# An antibody Fv against a DUF5615 domain-containing protein

The starting design is an antibody Fv that sits with CDR-H3 among the target's loops and helices, CDR-L1 against a helix and the C-terminus, and CDR-H1 and CDR-H2 along a neighbouring loop. The target is a DUF5615 domain-containing protein from a Verrucomicrobiota bacterium. All structures and effects here come from computation and remain unverified by experiment.

Target: MVESAKFFGALNAEEAAQISKRHNVTWVIAYDADRLARNSAPILEHPVSPNAFCYLLDRRPSEVPPFLRLMAQTGRFKLFRALNP

Starting design: VH: QVQLVQSGAEVKKPGSSVKVSCKASGYTFTTAYINWVRQAPGQGLEWMGRIDPYDGGTDYNGKFKGRVTITADKSTSTAYMELSSLRSEDTAVYYCARGPIFNPKLNYWGQGTLVTVSS VL: DIVMTQTPLSLPVTPGEPASISCRSSKSLQNKYGFDYLYWYLQKPGQSPQLLIYQVDQLQSGVPDRFSGSGSGTDFTLKISRVEAEDVGVYYCAQALELPYTFGGGTKVEIK

This is the structural model for those sequences.
């Protein structure tokens, strides 16, 4: 819960990559950044920035950091593979 | 479509300042860095600095410290680069370029602004 | 600052033939998670630079698949499988591992 909220609320690639590696993330699905931000804010105990990672994943999937690759996009859903070389 | 449109060419005397504008359109201005890169005639590319338009945070190439100031105006979706104490070696084309925050590629570039510094 | 060194400085090519450009960095461009921050740009005559390849080998949208990138650490290569007339210009490698971002000196590709 807290670690998922930190991942989607990350403000830079380092924060997101660190959490991905620590939890051995393999796949990421993004489809509703406003809902994720709303659900994450109470857990983080602050608002989620409009520049947070969840908005990037949902709205600008081609601009993801190098540990993610966009594998599929169907309707609102974006599916990313998390890479861990 | 993402577009960066820069202000026109300038001729300046040594010791003066120049301020180049870069108007962004086709995306939400506050979601990506605006970088500034220059190119002296017949030379390669040189990164000068960048601004995060969301909070105004800047990073500068230490080569230019004290002489370059980068600002952004959210209300007009325009970034500015000001270079002071101009020298003849500052004669160059100055580019702005959009760089996503989470991946540091420079994926869209302005058309360039020629700044000529001569006596 | 990370120094980026390109070879050759000039690359005359015959259309339809392959071309290869080398880029070396003064330190590893690999971050602690194993990703190399190496980028390729093309500046066609009279134009602004354009992104060709990011993260060593990822083609920017709209870039033809005759372009490819490879390498890791400090040694990187851009290849054009069959050069076309529209490929002429100056190719720059760049690192974005750390600030300030730095560019190679450029490789001018021209038709002989």

Numbering is sequential along each chain. Binder residues are marked VH or VL, and unmarked residues are the target's. Each mutant is compared with the parent sequence, the best design up to that point.

## The heavy-chain contacts

Problem: VH T31 rests against R60, and VH Y54 against P50 and N51. What do VH T31R and VH Y54D do together?

Solution: They are predicted to be severely damaging. No reliable pose emerges. Arginine may repel R60 and aspartate gives up an aromatic surface, but their effects cannot be separated.

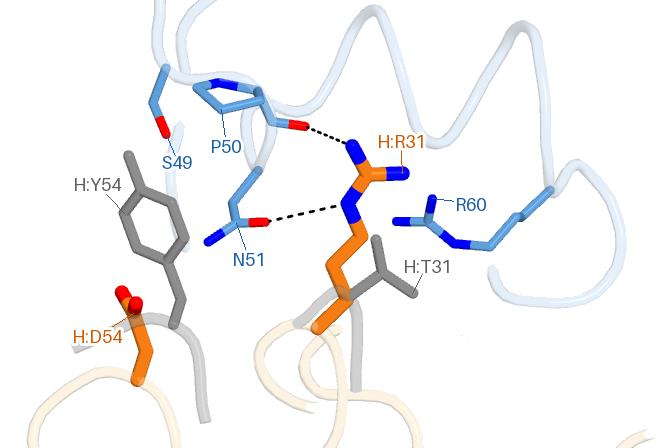
VH T31R and VH Y54D near target P50, N51 and R60, with old side chains gray, new ones orange and target residues blue. Dashes in these pictures mark polar contacts in a single prediction; the text follows the consensus of the predictions, so the two can differ.

Problem: What about VH T31D alone, replacing the threonine that touches R60?

Solution: This is predicted to be very harmful. Opposite charges might be expected to pair, but the complex cannot be placed with confidence, so no contacts explain the result.

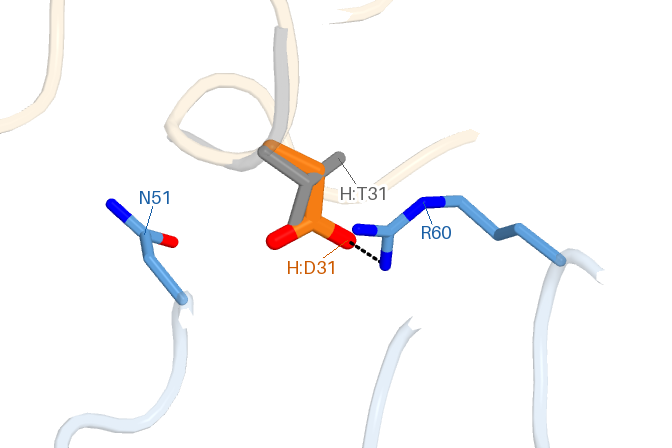
VH T31D with target N51 and R60.

Problem: VH F102 nestles among L11, N12, A13, F53, L56 and P65, while VL Y37 touches P66. How do VH F102I and VL Y37V fare?

Solution: The pair is predicted to be highly damaging, and the pose becomes uncertain. Both mutations replace rings with smaller, branched side chains, probably leaving gaps.

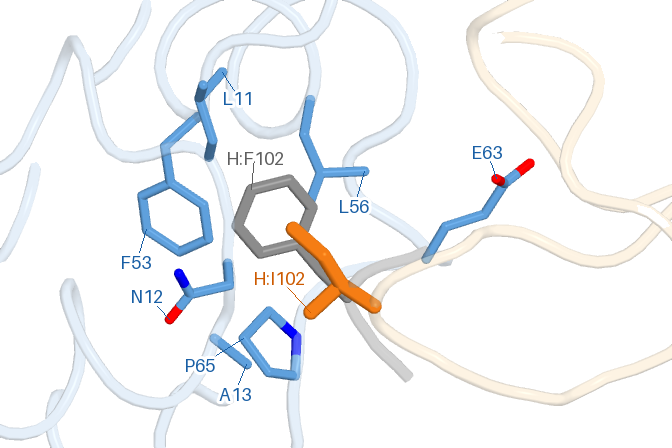
VH F102I with target L11, N12, A13, F53, L56 and P65.

Problem: VH R98 forms a salt bridge with E63, close to the like charge of R60. What is the effect of VH R98K?

Solution: It is predicted to be very harmful, with no dependable pose. Lysine keeps the charge, which suggests that arginine's reach or flat guanidinium group matters.

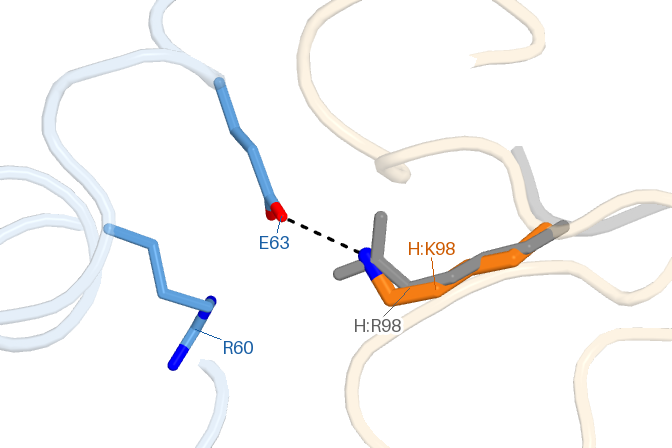
VH R98K with target R60 and E63.

## The helix face and the loop around N51

Problem: VL Y33 lies along the helix at E14, A17, Q18 and K21, hydrogen-bonding to E14. What follows from VL Y33F?

Solution: The mutation is predicted to be advantageous and joins the parent sequence. The ring keeps its helix contacts without the hydrogen bond. VL K32 now packs against its salt-bridge partner E14, while VH Y54 loses touch with N51. Removing the hydroxyl may make room for the lysine.

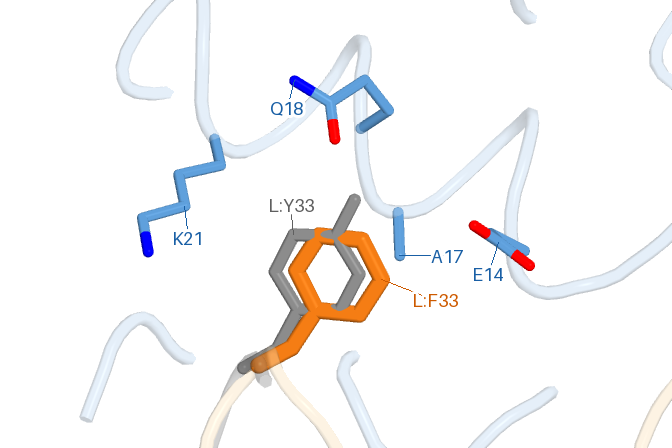
VL Y33F with target E14, A17, Q18 and K21.

Problem: VH D52 has no lasting target contact, and VH I101 only grazes L11 and N51. What do VH D52N and VH I101L do?

Solution: Together they are predicted to be helpful, and both are carried forward. VH L101 settles against N51, which VH N52 brushes. Better shape or the removal of a charge could be responsible.

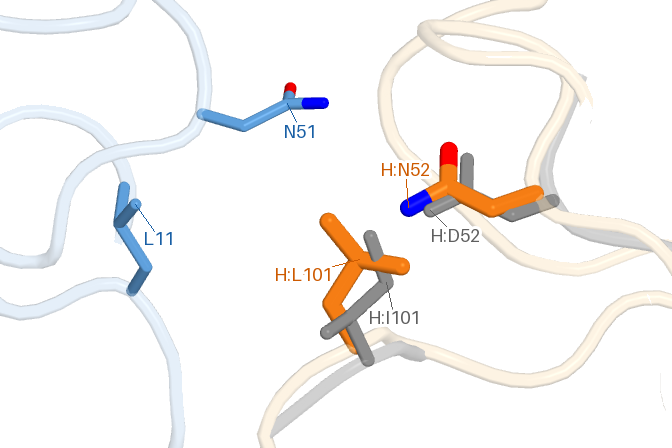
VH I101L and VH D52N with target L11 and N51.

Problem: VL F33 covers the helix from E14 to K21, and VL G34 hardly reaches P85. How do VL F33Y and VL G34M fare?

Solution: This mutant is predicted to be severely damaging. Methionine meets P85, but tyrosine misses Q18 and VL K32 stops packing against E14. The hydroxyl and added bulk may together displace the loop.

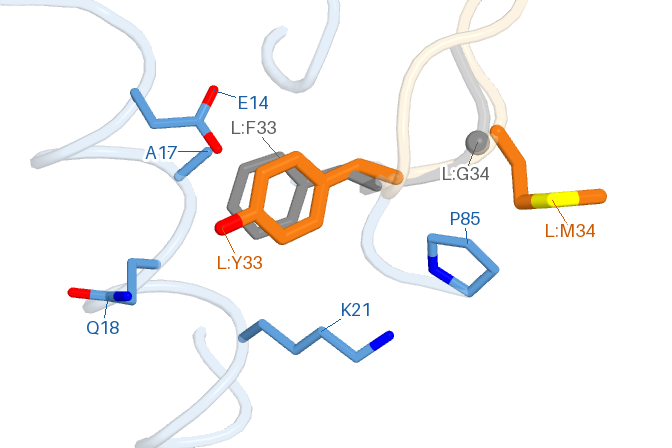
VL F33Y and VL G34M with target E14, A17, Q18, K21 and P85.

Problem: VH F102 now touches A10 as well as its earlier partners, including F53 and L56. What does VH F102Y do?

Solution: It is predicted to be very harmful. Tyrosine hydrogen-bonds to the backbones of L11 and N51, but loses A10, and VL F33 loses K21. Fitting a hydroxyl into this snug, largely nonpolar pocket probably costs more than the bonds return.

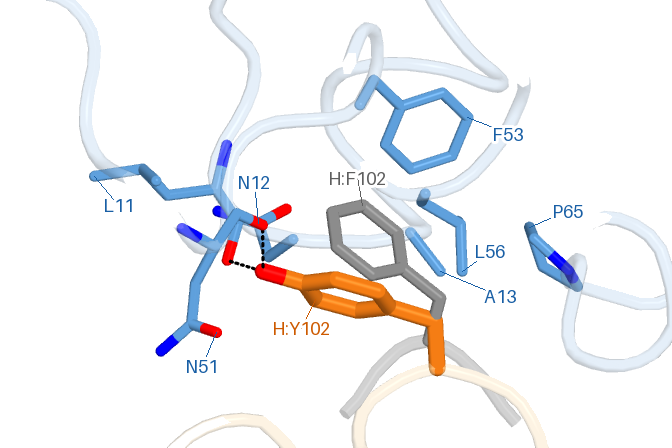
VH F102Y with target L11, N12, A13, N51, F53, L56 and P65.

Problem: VL G34 makes only glancing contact with P85. What about VL G34Q?

Solution: The mutation is predicted to be tolerated, with about the same result as the parent sequence, which stays. Glutamine rests on P85, so there seems to be room here but little reward.

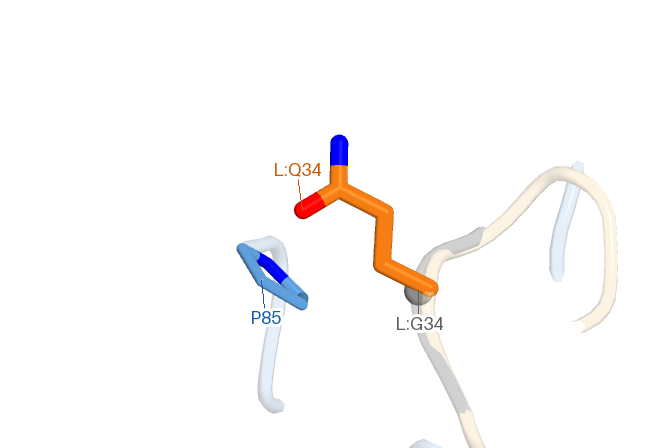
VL G34Q with target P85.

Problem: VH L101 leans on N51. What is the effect of VH L101F?

Solution: It is predicted to be harmless but brings no real gain, so leucine stays. The ring also meets N51 and finds no additional partner, which may explain the tie.

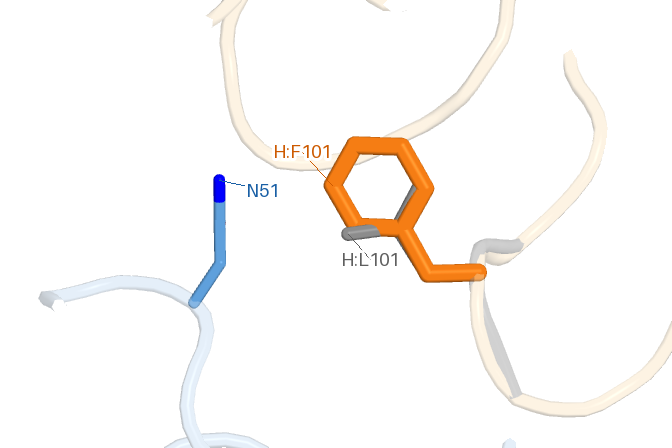
VH L101F with target N51.

## The C-terminal patch and the charges at R60 and E63

Problem: VH R98 pairs with E63, and VL F35 sits against P66, F67, L83 and P85. What do VH R98S and VL F35Y do?

Solution: The combination is predicted to be highly damaging, and no trustworthy pose is found. Serine cannot form the salt bridge, and tyrosine adds polarity to a nonpolar patch. Either could be costly.

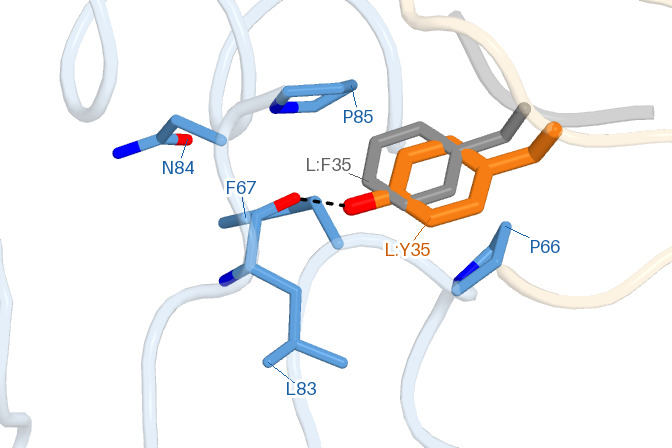
VL F35Y with target P66, F67, L83 and P85.

Problem: How does VL F35Y fare alone, on that same patch?

Solution: It too is predicted to be very harmful. Tyrosine trades packing against L83 for a hydrogen bond to its backbone, and VL Y37 loses P66. The hydroxyl seems to shift the ring and disturb its neighbour.

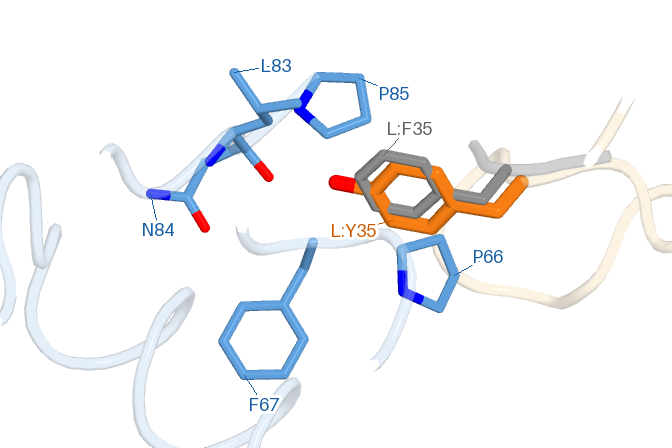
VL F35Y with target P66, F67, L83 and P85.

Problem: VH T31 still touches R60. What does VH T31D do in the present parent sequence?

Solution: Here it is predicted to be advantageous, and it is kept. Aspartate packs against R60 and forms a salt bridge with it. VH N52 gains a hydrogen bond to N51, VH Y54 regains N51, and VH F102 reaches A52. Why the reversal? Perhaps the earlier VH D52 repelled a second aspartate, although VH I101L and VL Y33F have also arrived since.

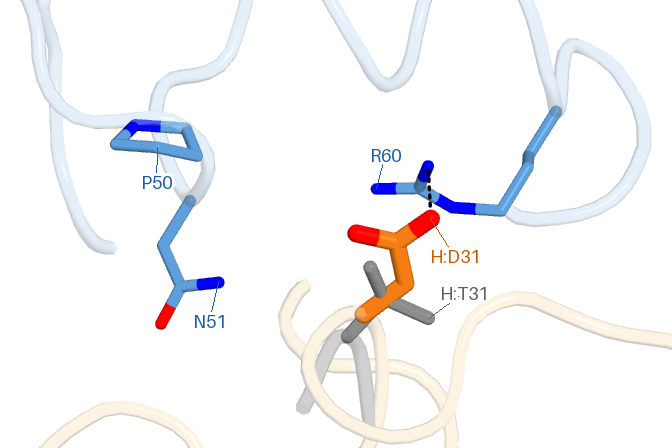
VH T31D with target P50, N51 and R60.

## CDR-H3 and CDR-L1

Problem: VH R98 bridges to E63, and VH F102 fills the pocket by F53 and L56. What follows from VH R98H and VH F102W?

Solution: They are predicted to be severely damaging. Histidine scarcely reaches E63, and tryptophan loses A10 and A52. VL Q58 gains contact with R69, but VH T30, VH N52 and VH L101 lose their bonds or packing with N51. A lost salt bridge and an oversized ring may both contribute.

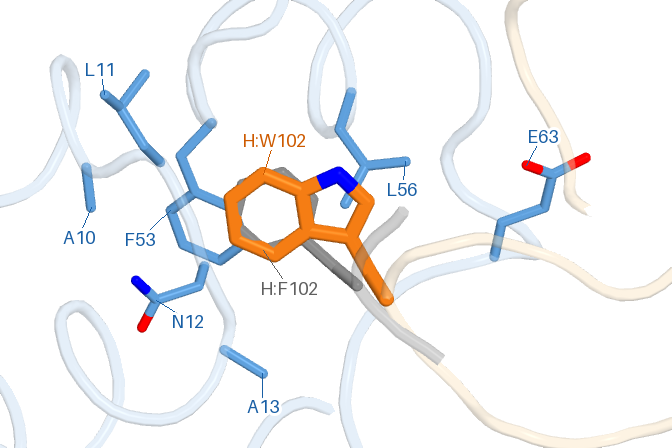
VH F102W with target A10, L11, N12, A13, F53 and L56.

Problem: VL F33 spans E14, A17, Q18 and K21. What about VL F33P?

Solution: The mutation is predicted to be harmful. Proline only skims A17, K21 and P85, and VL K32 loses both its packing and its salt bridge with E14. Proline likely covers too little helix and may reshape the loop.

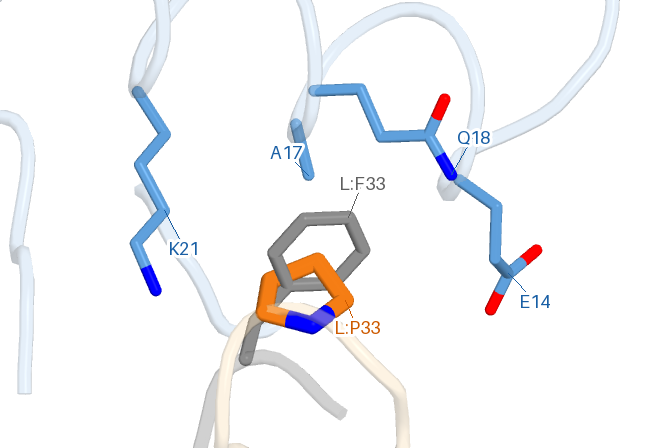
VL F33P with target E14, A17, Q18 and K21.

Problem: VH F102 occupies its pocket, and VL Y37 rests on P66. How do VH F102I and VL Y37R fare?

Solution: This pair is predicted to be highly damaging, leaving the pose unresolved. Isoleucine may underfill the pocket, and arginine puts a charge beside proline. Neither is tested alone.

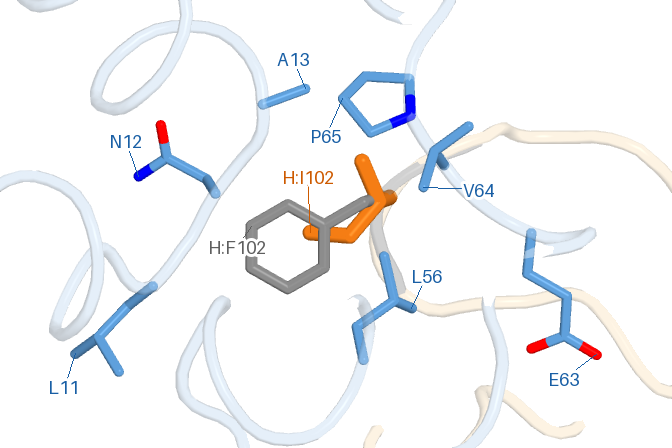
VH F102I, laid onto the earlier design's pose, with target L11, N12, A13, L56 and P65.

Problem: VH L101 touches N51, and VL F33 lies on the helix. What do VH L101I and VL F33Y do?

Solution: Restoring these starting residues is predicted to be damaging. Isoleucine still meets N51 and tyrosine bonds to E14 again, but VL K32 no longer packs there. This fits the earlier preference for phenylalanine, though isoleucine may share the cost.

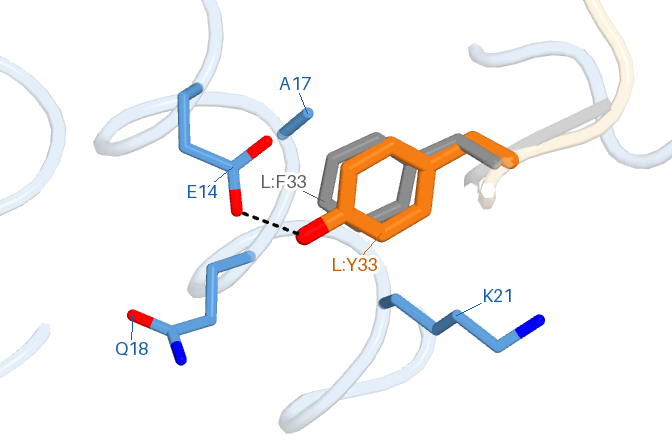
VL F33Y with target E14, A17, Q18 and K21.

Problem: VH I34 makes no stable target contact, while VH N103 hydrogen-bonds to the backbone of V64. What is the effect of VH I34M with VH N103G?

Solution: The mutant is predicted to be harmful. Methionine also stays clear of the target, and glycine merely brushes E63. The missing hydrogen bond is a plausible cause, but an internal effect of methionine cannot be excluded.

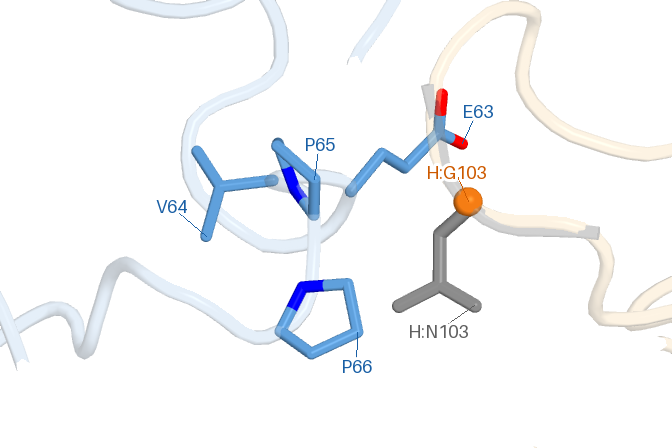
VH N103G with target E63, V64, P65 and P66.

## What the target wants from a binder

The best design carries VH T31D, VH D52N, VH I101L and VL Y33F. It is predicted to be far better than the start, with a confidently modelled interface.

Final design: VH: QVQLVQSGAEVKKPGSSVKVSCKASGYTFTDAYINWVRQAPGQGLEWMGRINPYDGGTDYNGKFKGRVTITADKSTSTAYMELSSLRSEDTAVYYCARGPLFNPKLNYWGQGTLVTVSS VL: DIVMTQTPLSLPVTPGEPASISCRSSKSLQNKFGFDYLYWYLQKPGQSPQLLIYQVDQLQSGVPDRFSGSGSGTDFTLKISRVEAEDVGVYYCAQALELPYTFGGGTKVEIK

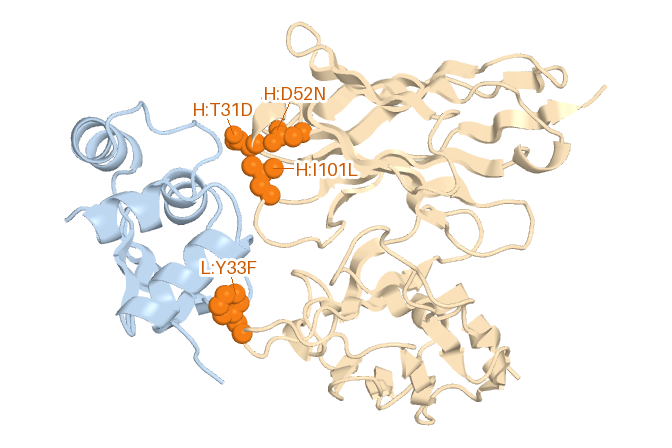
The final complex, with the target pale blue, the binder pale orange and side chains that differ from the start as orange spheres.

The predictions favor phenylalanine at three sites: VH 102 in the pocket by F53 and L56, VL 35 on the P66, F67, L83 and P85 patch, and VL 33 along the helix. Tyrosine fares worse at each, even though it can add hydrogen bonds.

Around these rings, they favor VH R98 opposite E63, VL K32 opposite E14, and VH D31 opposite R60, the last only in a background that includes neutral VH N52. The modelled interface also uses VH T30, VH N52 and VH Y54 at N51, and hydrogen bonds from VH N103 and VH K105 to the backbones of V64 and S62. Leucine or phenylalanine serves at VH 101, and glycine or glutamine at VL 34.

The predictions argue against lysine at VH 98 and proline at VL 33. On evidence from paired mutations only, they also discourage resizing VH F102 or replacing VL Y37 or VH N103.